Engineer: Which surface of the target does the binder cover?

Analyst: A patch of beta strands and neighbouring loops on the small ribosomal subunit protein uS8, from a Candidatus Lambdaproteobacteria bacterium. Every structure and effect here is computed, by scoring the interface of a predicted complex, and none is measured.

Engineer: The target sequence is: MTDPVADFLTHLRNATMRRHASVDTSSSKLKLEIARVFKEEGFIAGFTAYTNESGKARLAVELKYDEQGDSVIRGVKRISRPGLRRHAGYDEILPVYNGQGIAVVTTSQGVMTDQACRTHQVGGEILCHIW

The starting design, a 73-residue minibinder, is: GKKEQKRILKALRKRQKKILKESRHTQPKASRKRFKENTSTYLNLAKASVEEAAFEHFIALAIRLMEKFVAAQ

This is the structural model for those sequences.
Amino acid sequence: MTDPVADFLTHLRNATMRRHASVDTSSSKLKLEIARVFKEEGFIAGFTAYTNESGKARLAVELKYDEQGDSVIRGVKRISRPGLRRHAGYDEILPVYNGQGIAVVTTSQGVMTDQACRTHQVGGEILCHIW
Amino acid sequence: GKKEQKRILKALRKRQKKILKESRHTQPKASRKRFKENTSTYLNLAKASVEEAAFEHFIALAIRLMEKFVAAQ
């Protein structure tokens, strides 16, 4: 059983450990929504959807490092997986890394952070944590 | 178009090589390796891109890395 989101997160973690500027991977709507949230929350510098020479949809993520050269992403964890989905109401989502990180949640109103879930009073499937 | 894009890529690969050669005495080996890998990544992404906007974006990122590296010393 494949888990493209887990693969995406693993590629991000590995690339930050190696201090690469970018991660290039296959594009999907869900990956684009996760990248958008990561960008909005300041964990990545940007992302670009493009089509390669073979006609495949791709996603390039620009990684972010502080002035000391350390990765802004400290950790990332896949929460909901094929075969063991994790759902929560907006009031059941615990702070990530003592509030220094976020949970990314897919909801009926779109992909958003745990804080956005509380503001909009919607719950959903917890895709991942990043800190 | 495509011919102009190939010309741009050729010029930037030449610029990358010149910067690397000139940095032999002013930058550590690890820093020069990271610069080469990161700029090559963006030039390769630009080459692989069908959309002109994506090409231009990746080129801009490569140029930004080159300018930052040169400015560092």

That is our first template, meaning the best design so far. Does the binder substitution Thr41Gln gain or lose predicted affinity?

Analyst: It gains. Thr41, in the binder's second helix, only grazes target Ser22. Glutamine packs against that serine and hydrogen bonds to its backbone, probably because the longer side chain brings an amide within reach. This design becomes the template.

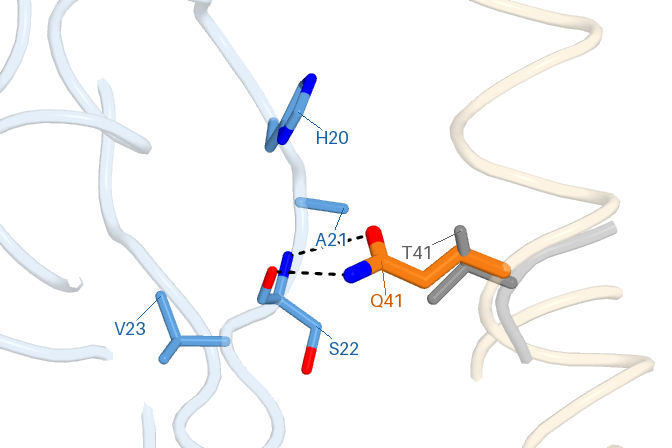
Thr41Gln near target Ala21, Ser22 and Val23, with the old side chain gray, the new one orange and target residues blue. Throughout, dashed lines are the polar contacts of just the one model drawn; only those that persist from model to model count as bonds in the text.

Engineer: Is predicted binding worse or better with Leu45Met?

Analyst: Neither; it is about the same. A turn further along the helix, leucine rests against target Asp24 and Tyr50. Methionine, similarly hydrophobic and similar in size, makes the same contacts. The template keeps leucine.

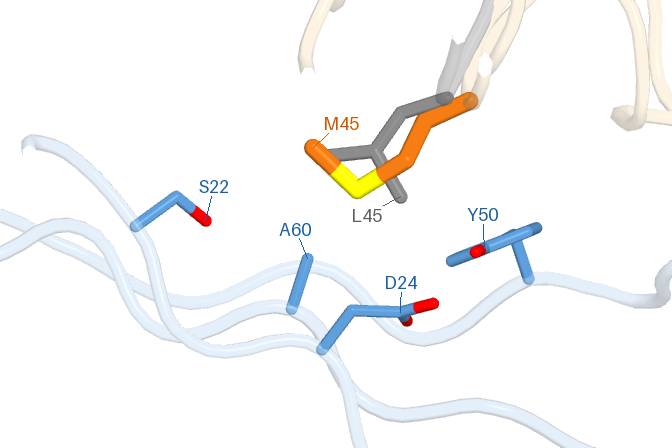
Leu45Met with target Ser22, Asp24, Tyr50 and Ala60.

Engineer: True or false: Ser49Ile strengthens predicted binding.

Analyst: False; it weakens. Ser49 lies in the loop between the binder's second and third helices, just brushing target Tyr50 and Thr51. With isoleucine, the binder has no reliable placement. A bulky, branched side chain may crowd this turn, so serine stays.

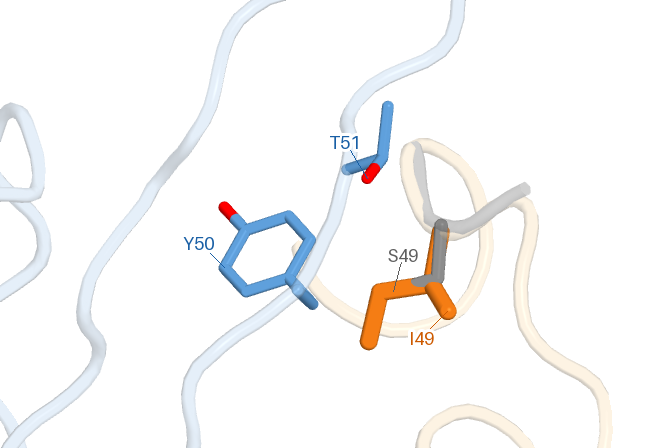
Ser49Ile beside target Tyr50 and Thr51.

Engineer: In the same loop, does Glu51Met lose or gain affinity?

Analyst: It is predicted to lose a great deal. Binder Glu51 packs against target Tyr50 and Thr51, and hydrogen bonds to both the side chain and backbone of that threonine. Methionine has the length but little capacity for such bonds, which may explain why no convincing complex emerges. It is dropped.

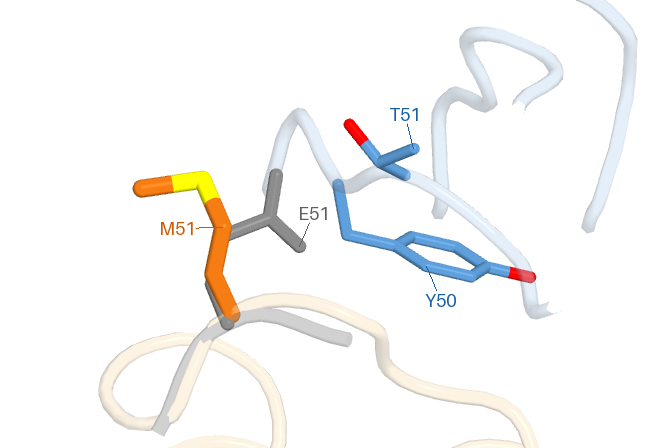
Glu51Met, laid onto the earlier pose, with target Tyr50 and Thr51.

Engineer: Is binding worse or better with Glu51Leu?

Analyst: Much worse in the prediction, and the docking is again uncertain. Leucine offers hydrophobic surface but no polar group for target Thr51, suggesting that packing cannot replace glutamate's hydrogen bonds. It is dropped too.

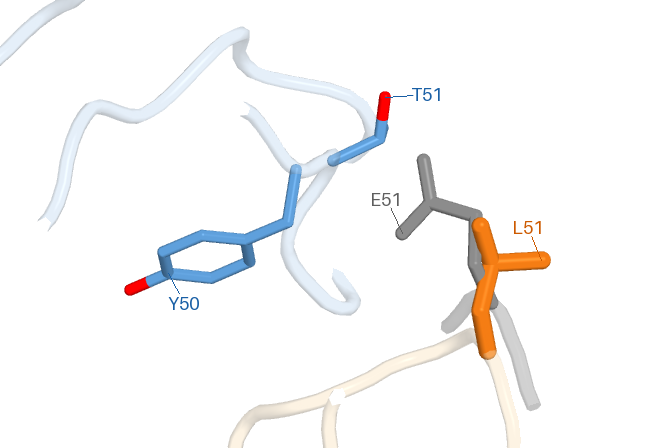
Glu51Leu next to target Tyr50 and Thr51.

Engineer: True or false: Glu51Gln improves the modelled binding.

Analyst: False; it falls sharply, with no dependable pose. Glutamine has nearly glutamate's shape, but loses the charge and exchanges an accepting oxygen for a donating nitrogen. Together, these substitutions suggest that target Thr51 needs the carboxylate itself. Glu51 stays.

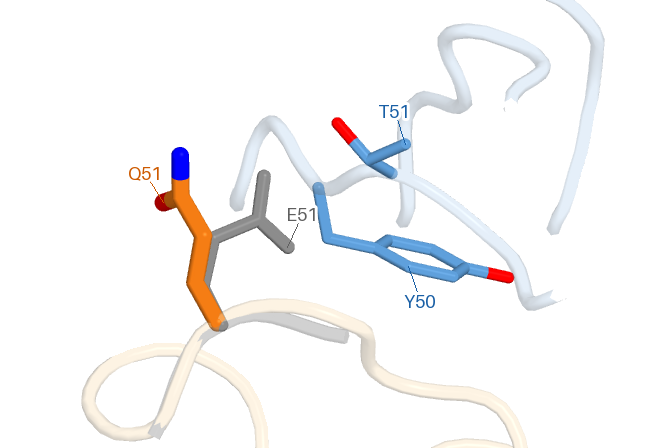
Glu51Gln, placed on the earlier pose, near target Tyr50 and Thr51.

Engineer: Does combining Tyr42Lys, Val50Gln and Leu65Phe gain or lose affinity?

Analyst: The prediction is a large loss. In the template, Tyr42 in the second helix lies against target Ala21 and Ser22 and hydrogen bonds to the Ala21 backbone. Loop residue Val50 packs on target Thr51 and pairs with it backbone to backbone. Leu65, in the third helix, makes no consistent contact. The new design cannot be placed reliably, and no single substitution can be blamed. None is kept.

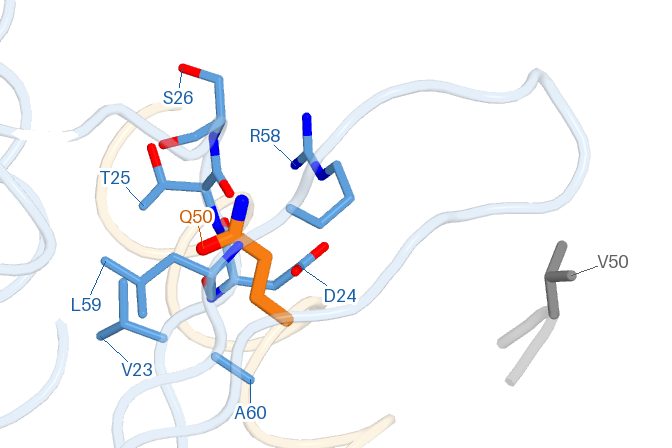
Val50Gln, laid onto the earlier pose, with target residues including Asp24, Thr25, Arg58 and Ala60.

Engineer: Is the computed binding worse or better with Leu45Val?

Analyst: Far worse, with no trustworthy pose. Leucine and methionine both reach target Asp24 and Tyr50, whereas valine may be too short. Its branching next to the backbone also suits a helix less well. Leucine remains.

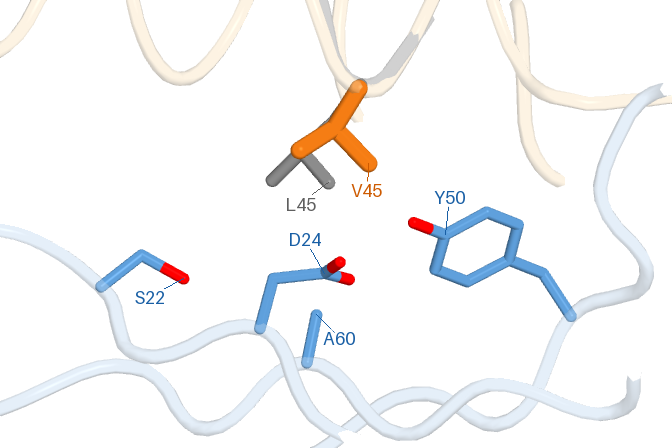
Leu45Val among target Ser22, Asp24, Tyr50 and Ala60.

Engineer: True or false: Ser49Tyr strengthens predicted binding.

Analyst: False; it weakens greatly, more than with isoleucine. Serine's light touch on target Tyr50 and Thr51 gives way to an unresolved complex. This fits the idea that the loop has little room here, and the template is unchanged.

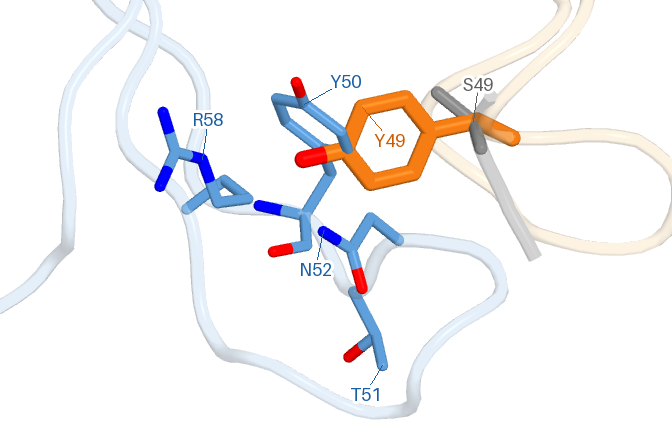
Ser49Tyr, set on the earlier pose, with target Tyr50, Thr51, Asn52 and Arg58.

Engineer: Does Tyr42Phe lose or gain modelled affinity?

Analyst: It loses. Removing the hydroxyl takes away the group that can hydrogen bond to the target's Ala21 backbone. The binder adopts a different pose, with Phe42 against target Pro95 and Arg118 instead of Ala21 and Ser22. The hydroxyl may help this template settle on its site, so tyrosine stays.

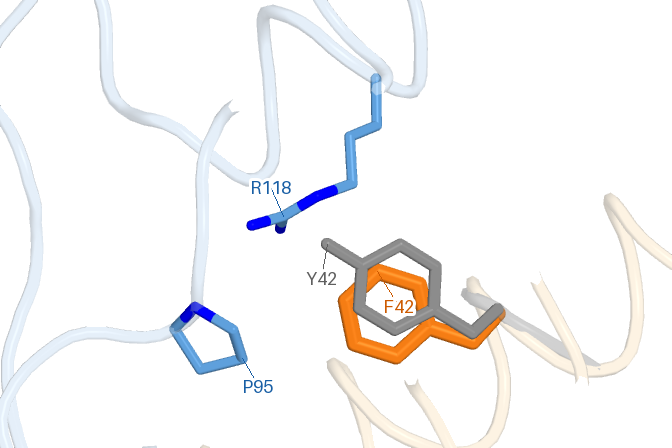
Tyr42Phe, with the old binder laid onto the new pose, near target Pro95 and Arg118.

Engineer: Is binding worse or better with Gln41Arg, Leu45Ala and Val50Asp together?

Analyst: It is predicted to be much worse, and the binder's position becomes uncertain. The design replaces the amide bonded to target Ser22, shortens the side chain against Asp24 and Tyr50, and puts a charge where valine meets Thr51. Any of these could contribute, and all are discarded.

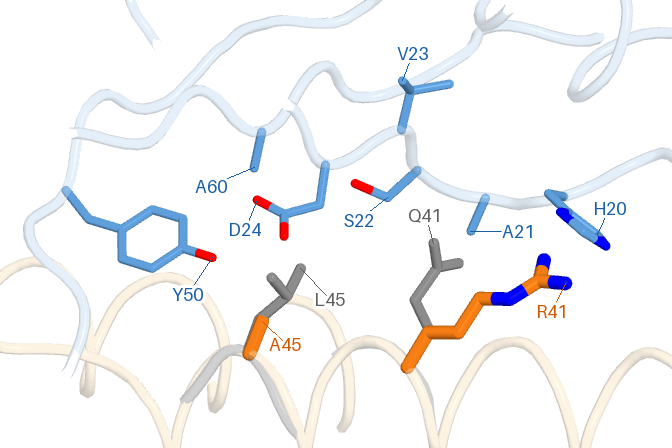
Gln41Arg and Leu45Ala, laid onto the earlier pose, with target Ala21, Ser22, Asp24 and Tyr50.

Engineer: True or false: Ala48Val, Glu51Met and Phe58Leu together strengthen binding.

Analyst: False; predicted binding drops steeply, without a credible pose. Ala48 ends the second helix with a backbone hydrogen bond to target Glu53. Phe58, in the third helix, covers target Thr48, Tyr50 and Ala60. Glu51Met causes a large loss on its own, so this says little about the other two. The template stands.

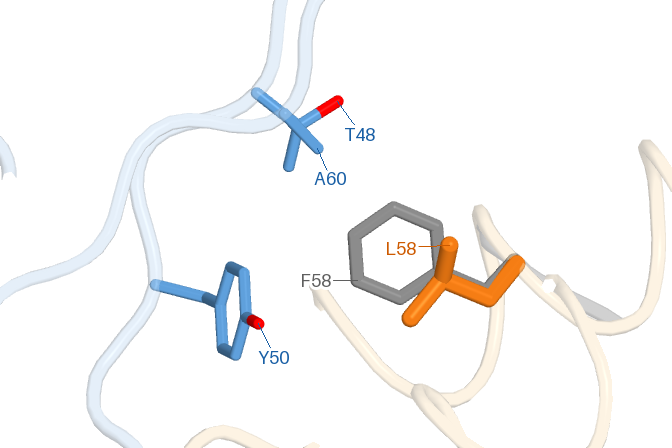
Phe58Leu, placed on the earlier pose, with target Thr48, Tyr50 and Ala60.

Engineer: Does Ala48Val alone gain or lose affinity?

Analyst: Neither, in the prediction. Valine keeps the backbone bond to target Glu53 and adds packing against it, with no clear benefit. A main-chain bond can plausibly survive a modest change of side chain. The template keeps alanine.

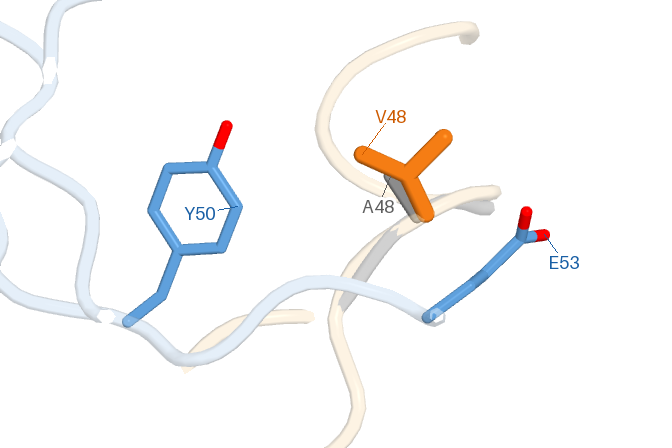
Ala48Val near target Tyr50 and Glu53.

Engineer: Is predicted binding worse or better with Arg64Ile?

Analyst: Much worse. Arg64, in the third helix, makes only marginal contact with target Glu62, yet isoleucine leaves the complex poorly defined. So little contact doesn't explain the loss, though attraction between opposite charges can act without close packing. Arginine stays.

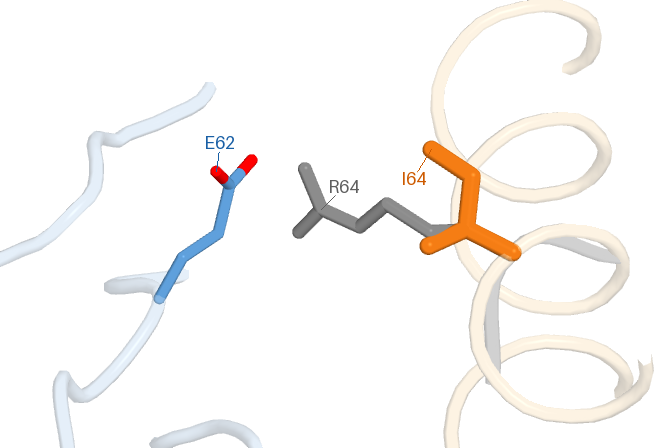
Arg64Ile with target Glu62.

Engineer: True or false: Ser49Ala strengthens binding.

Analyst: True, predicted binding improves. Where serine only skims target Tyr50 and Thr51, alanine packs against Tyr50. A methyl group probably suits that aromatic neighbour better than a hydroxyl, without the bulk of isoleucine or tyrosine. This is the new template.

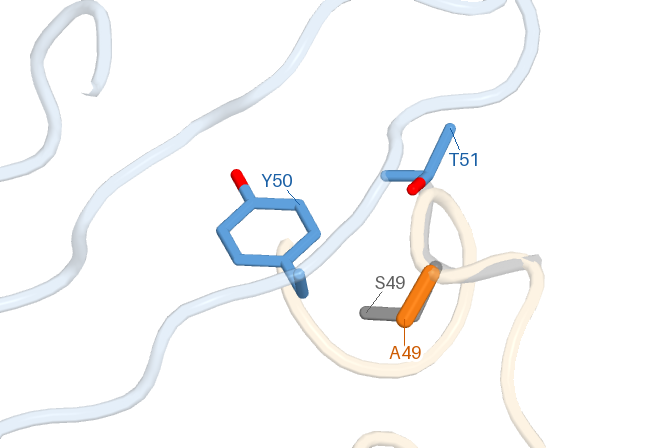
Ser49Ala beside target Tyr50 and Thr51.

Engineer: Does Leu61Ile lose or gain predicted affinity?

Analyst: It loses heavily. Both side chains, in the third helix, hardly reach target Glu62, but contacts shift elsewhere. Binder Gln41 gains a hydrogen bond to target Ser22 while losing its packing there, Leu45 picks up target Ala60, and Asn38 loses its packing against target His20. Isoleucine's branching may alter how the helices sit, though these shifts don't clearly account for so large a loss. Leucine stays.

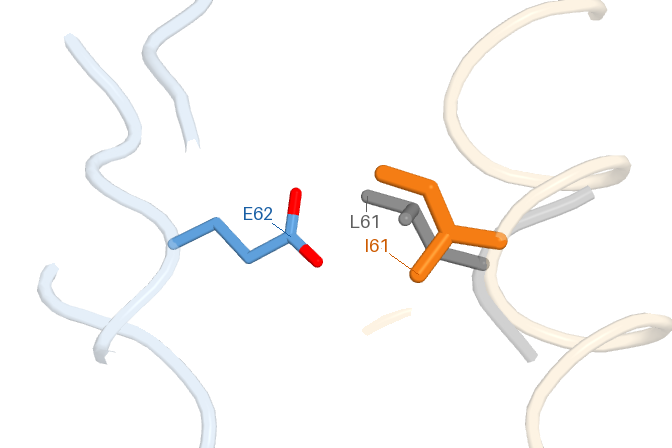
Leu61Ile with target Glu62.

Engineer: Is binding worse or better with Tyr42Arg?

Analyst: Far worse, as modelled, and no stable placement appears. Arginine can donate hydrogen bonds, but lacks the aromatic ring that lies against target Ala21 and Ser22. Given the phenylalanine result, this template seems to favor the ring and hydroxyl together. Tyrosine is retained.

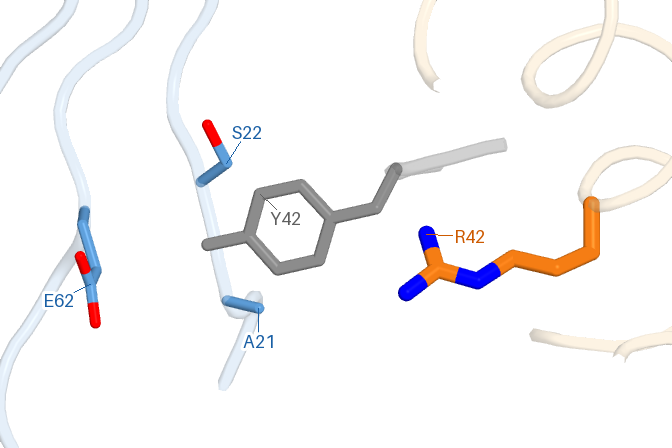
Tyr42Arg, laid onto the earlier pose, near target Ala21, Ser22 and Glu62.

Engineer: True or false: Ser31Glu strengthens predicted binding.

Analyst: True, it improves. Neither side chain, early in the second helix, touches the target consistently, so contacts don't explain the gain. Glutamate may steady the helix or offset the binder's many positive charges. The design becomes the template.

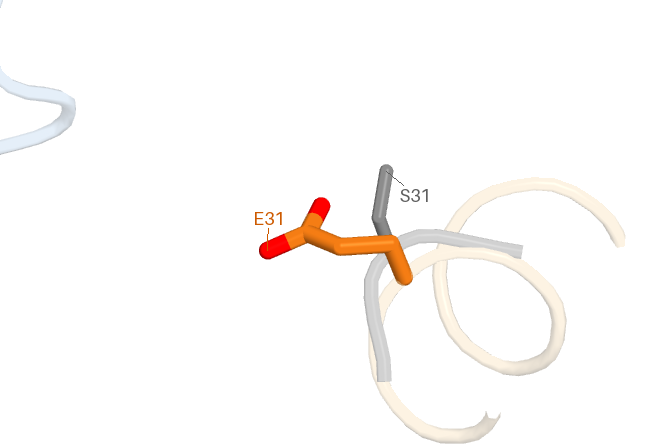
Ser31Glu, with no target residue close enough to be drawn.

Engineer: Does the combination of Ala30Glu, Leu45Met and Ala48Ser gain or lose affinity?

Analyst: It is predicted to gain. Position 30, also in the second helix, has no lasting target contact before or after. Met45 keeps leucine's contact with target Asp24 but leaves Tyr50, which binder Ala54 now packs against. Ser48 retains the backbone bond to target Glu53 and adds packing. Binder Tyr42 loses its hydrogen bond to Ala21, so that bond seems dispensable here. Leu45Met alone made little difference in an earlier template, and no one substitution can take the credit. All three are carried forward.

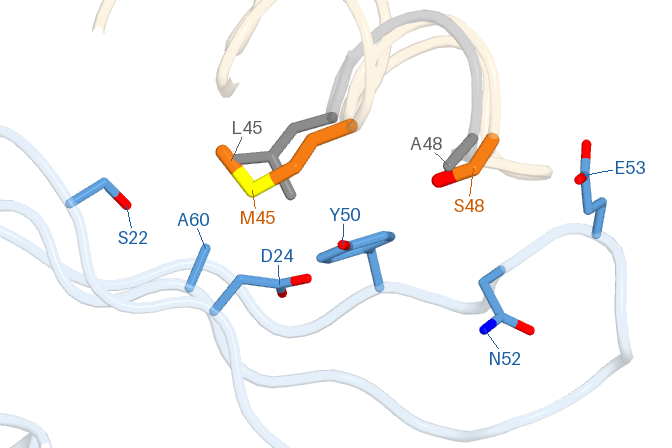
Leu45Met and Ala48Ser with target Asp24, Tyr50, Asn52 and Glu53.

Engineer: Which design is best overall?

Analyst: That last one, carrying Ala30Glu, Ser31Glu, Thr41Gln, Leu45Met, Ala48Ser and Ser49Ala. Its predicted binding is far better than the starting design's, and its interface is modelled with confidence.

Its sequence is: GKKEQKRILKALRKRQKKILKESRHTQPKEERKRFKENTSQYLNMAKSAVEEAAFEHFIALAIRLMEKFVAAQ

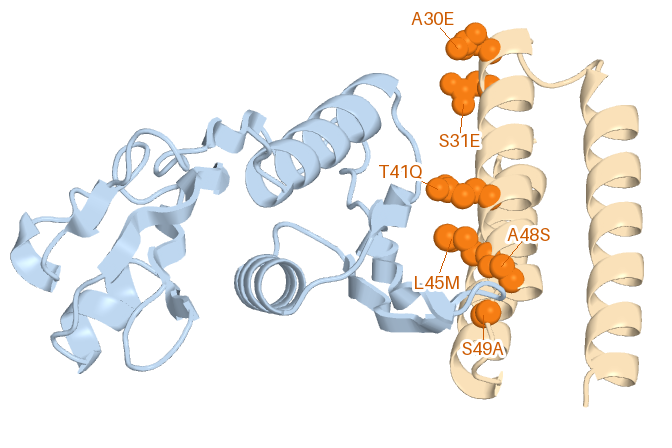
The whole final complex, with the target pale blue, the binder pale orange and side chains that differ from the start as orange spheres.

Engineer: What does this target want from a binder?

Analyst: Along the target's His20 to Asp24 stretch, the predictions favor glutamine at binder position 41 to reach the Ser22 backbone, tyrosine at 42 against Ala21 and Ser22, and leucine or methionine at 45. Binder Asn38 also hydrogen bonds to the Ala21 backbone.

At target Tyr50 to Glu53, they favor backbone pairing from binder positions 48 and 50, a small nonpolar alanine at 49, and especially glutamate at 51 for target Thr51.

In the third helix, His57 hydrogen bonds to target Thr48 and Phe58 covers Thr48, Tyr50 and Ala60, though neither is varied alone. The predictions favor leucine at 61 and arginine at 64, which forms a salt bridge with target Glu62 in the final model. Away from the interface, they favor glutamate at 31.

They disfavor bulk at 49, uncharged replacements at 51, phenylalanine or arginine at 42, valine at 45, and isoleucine at 61 or 64, even where the original residue hardly touches the target.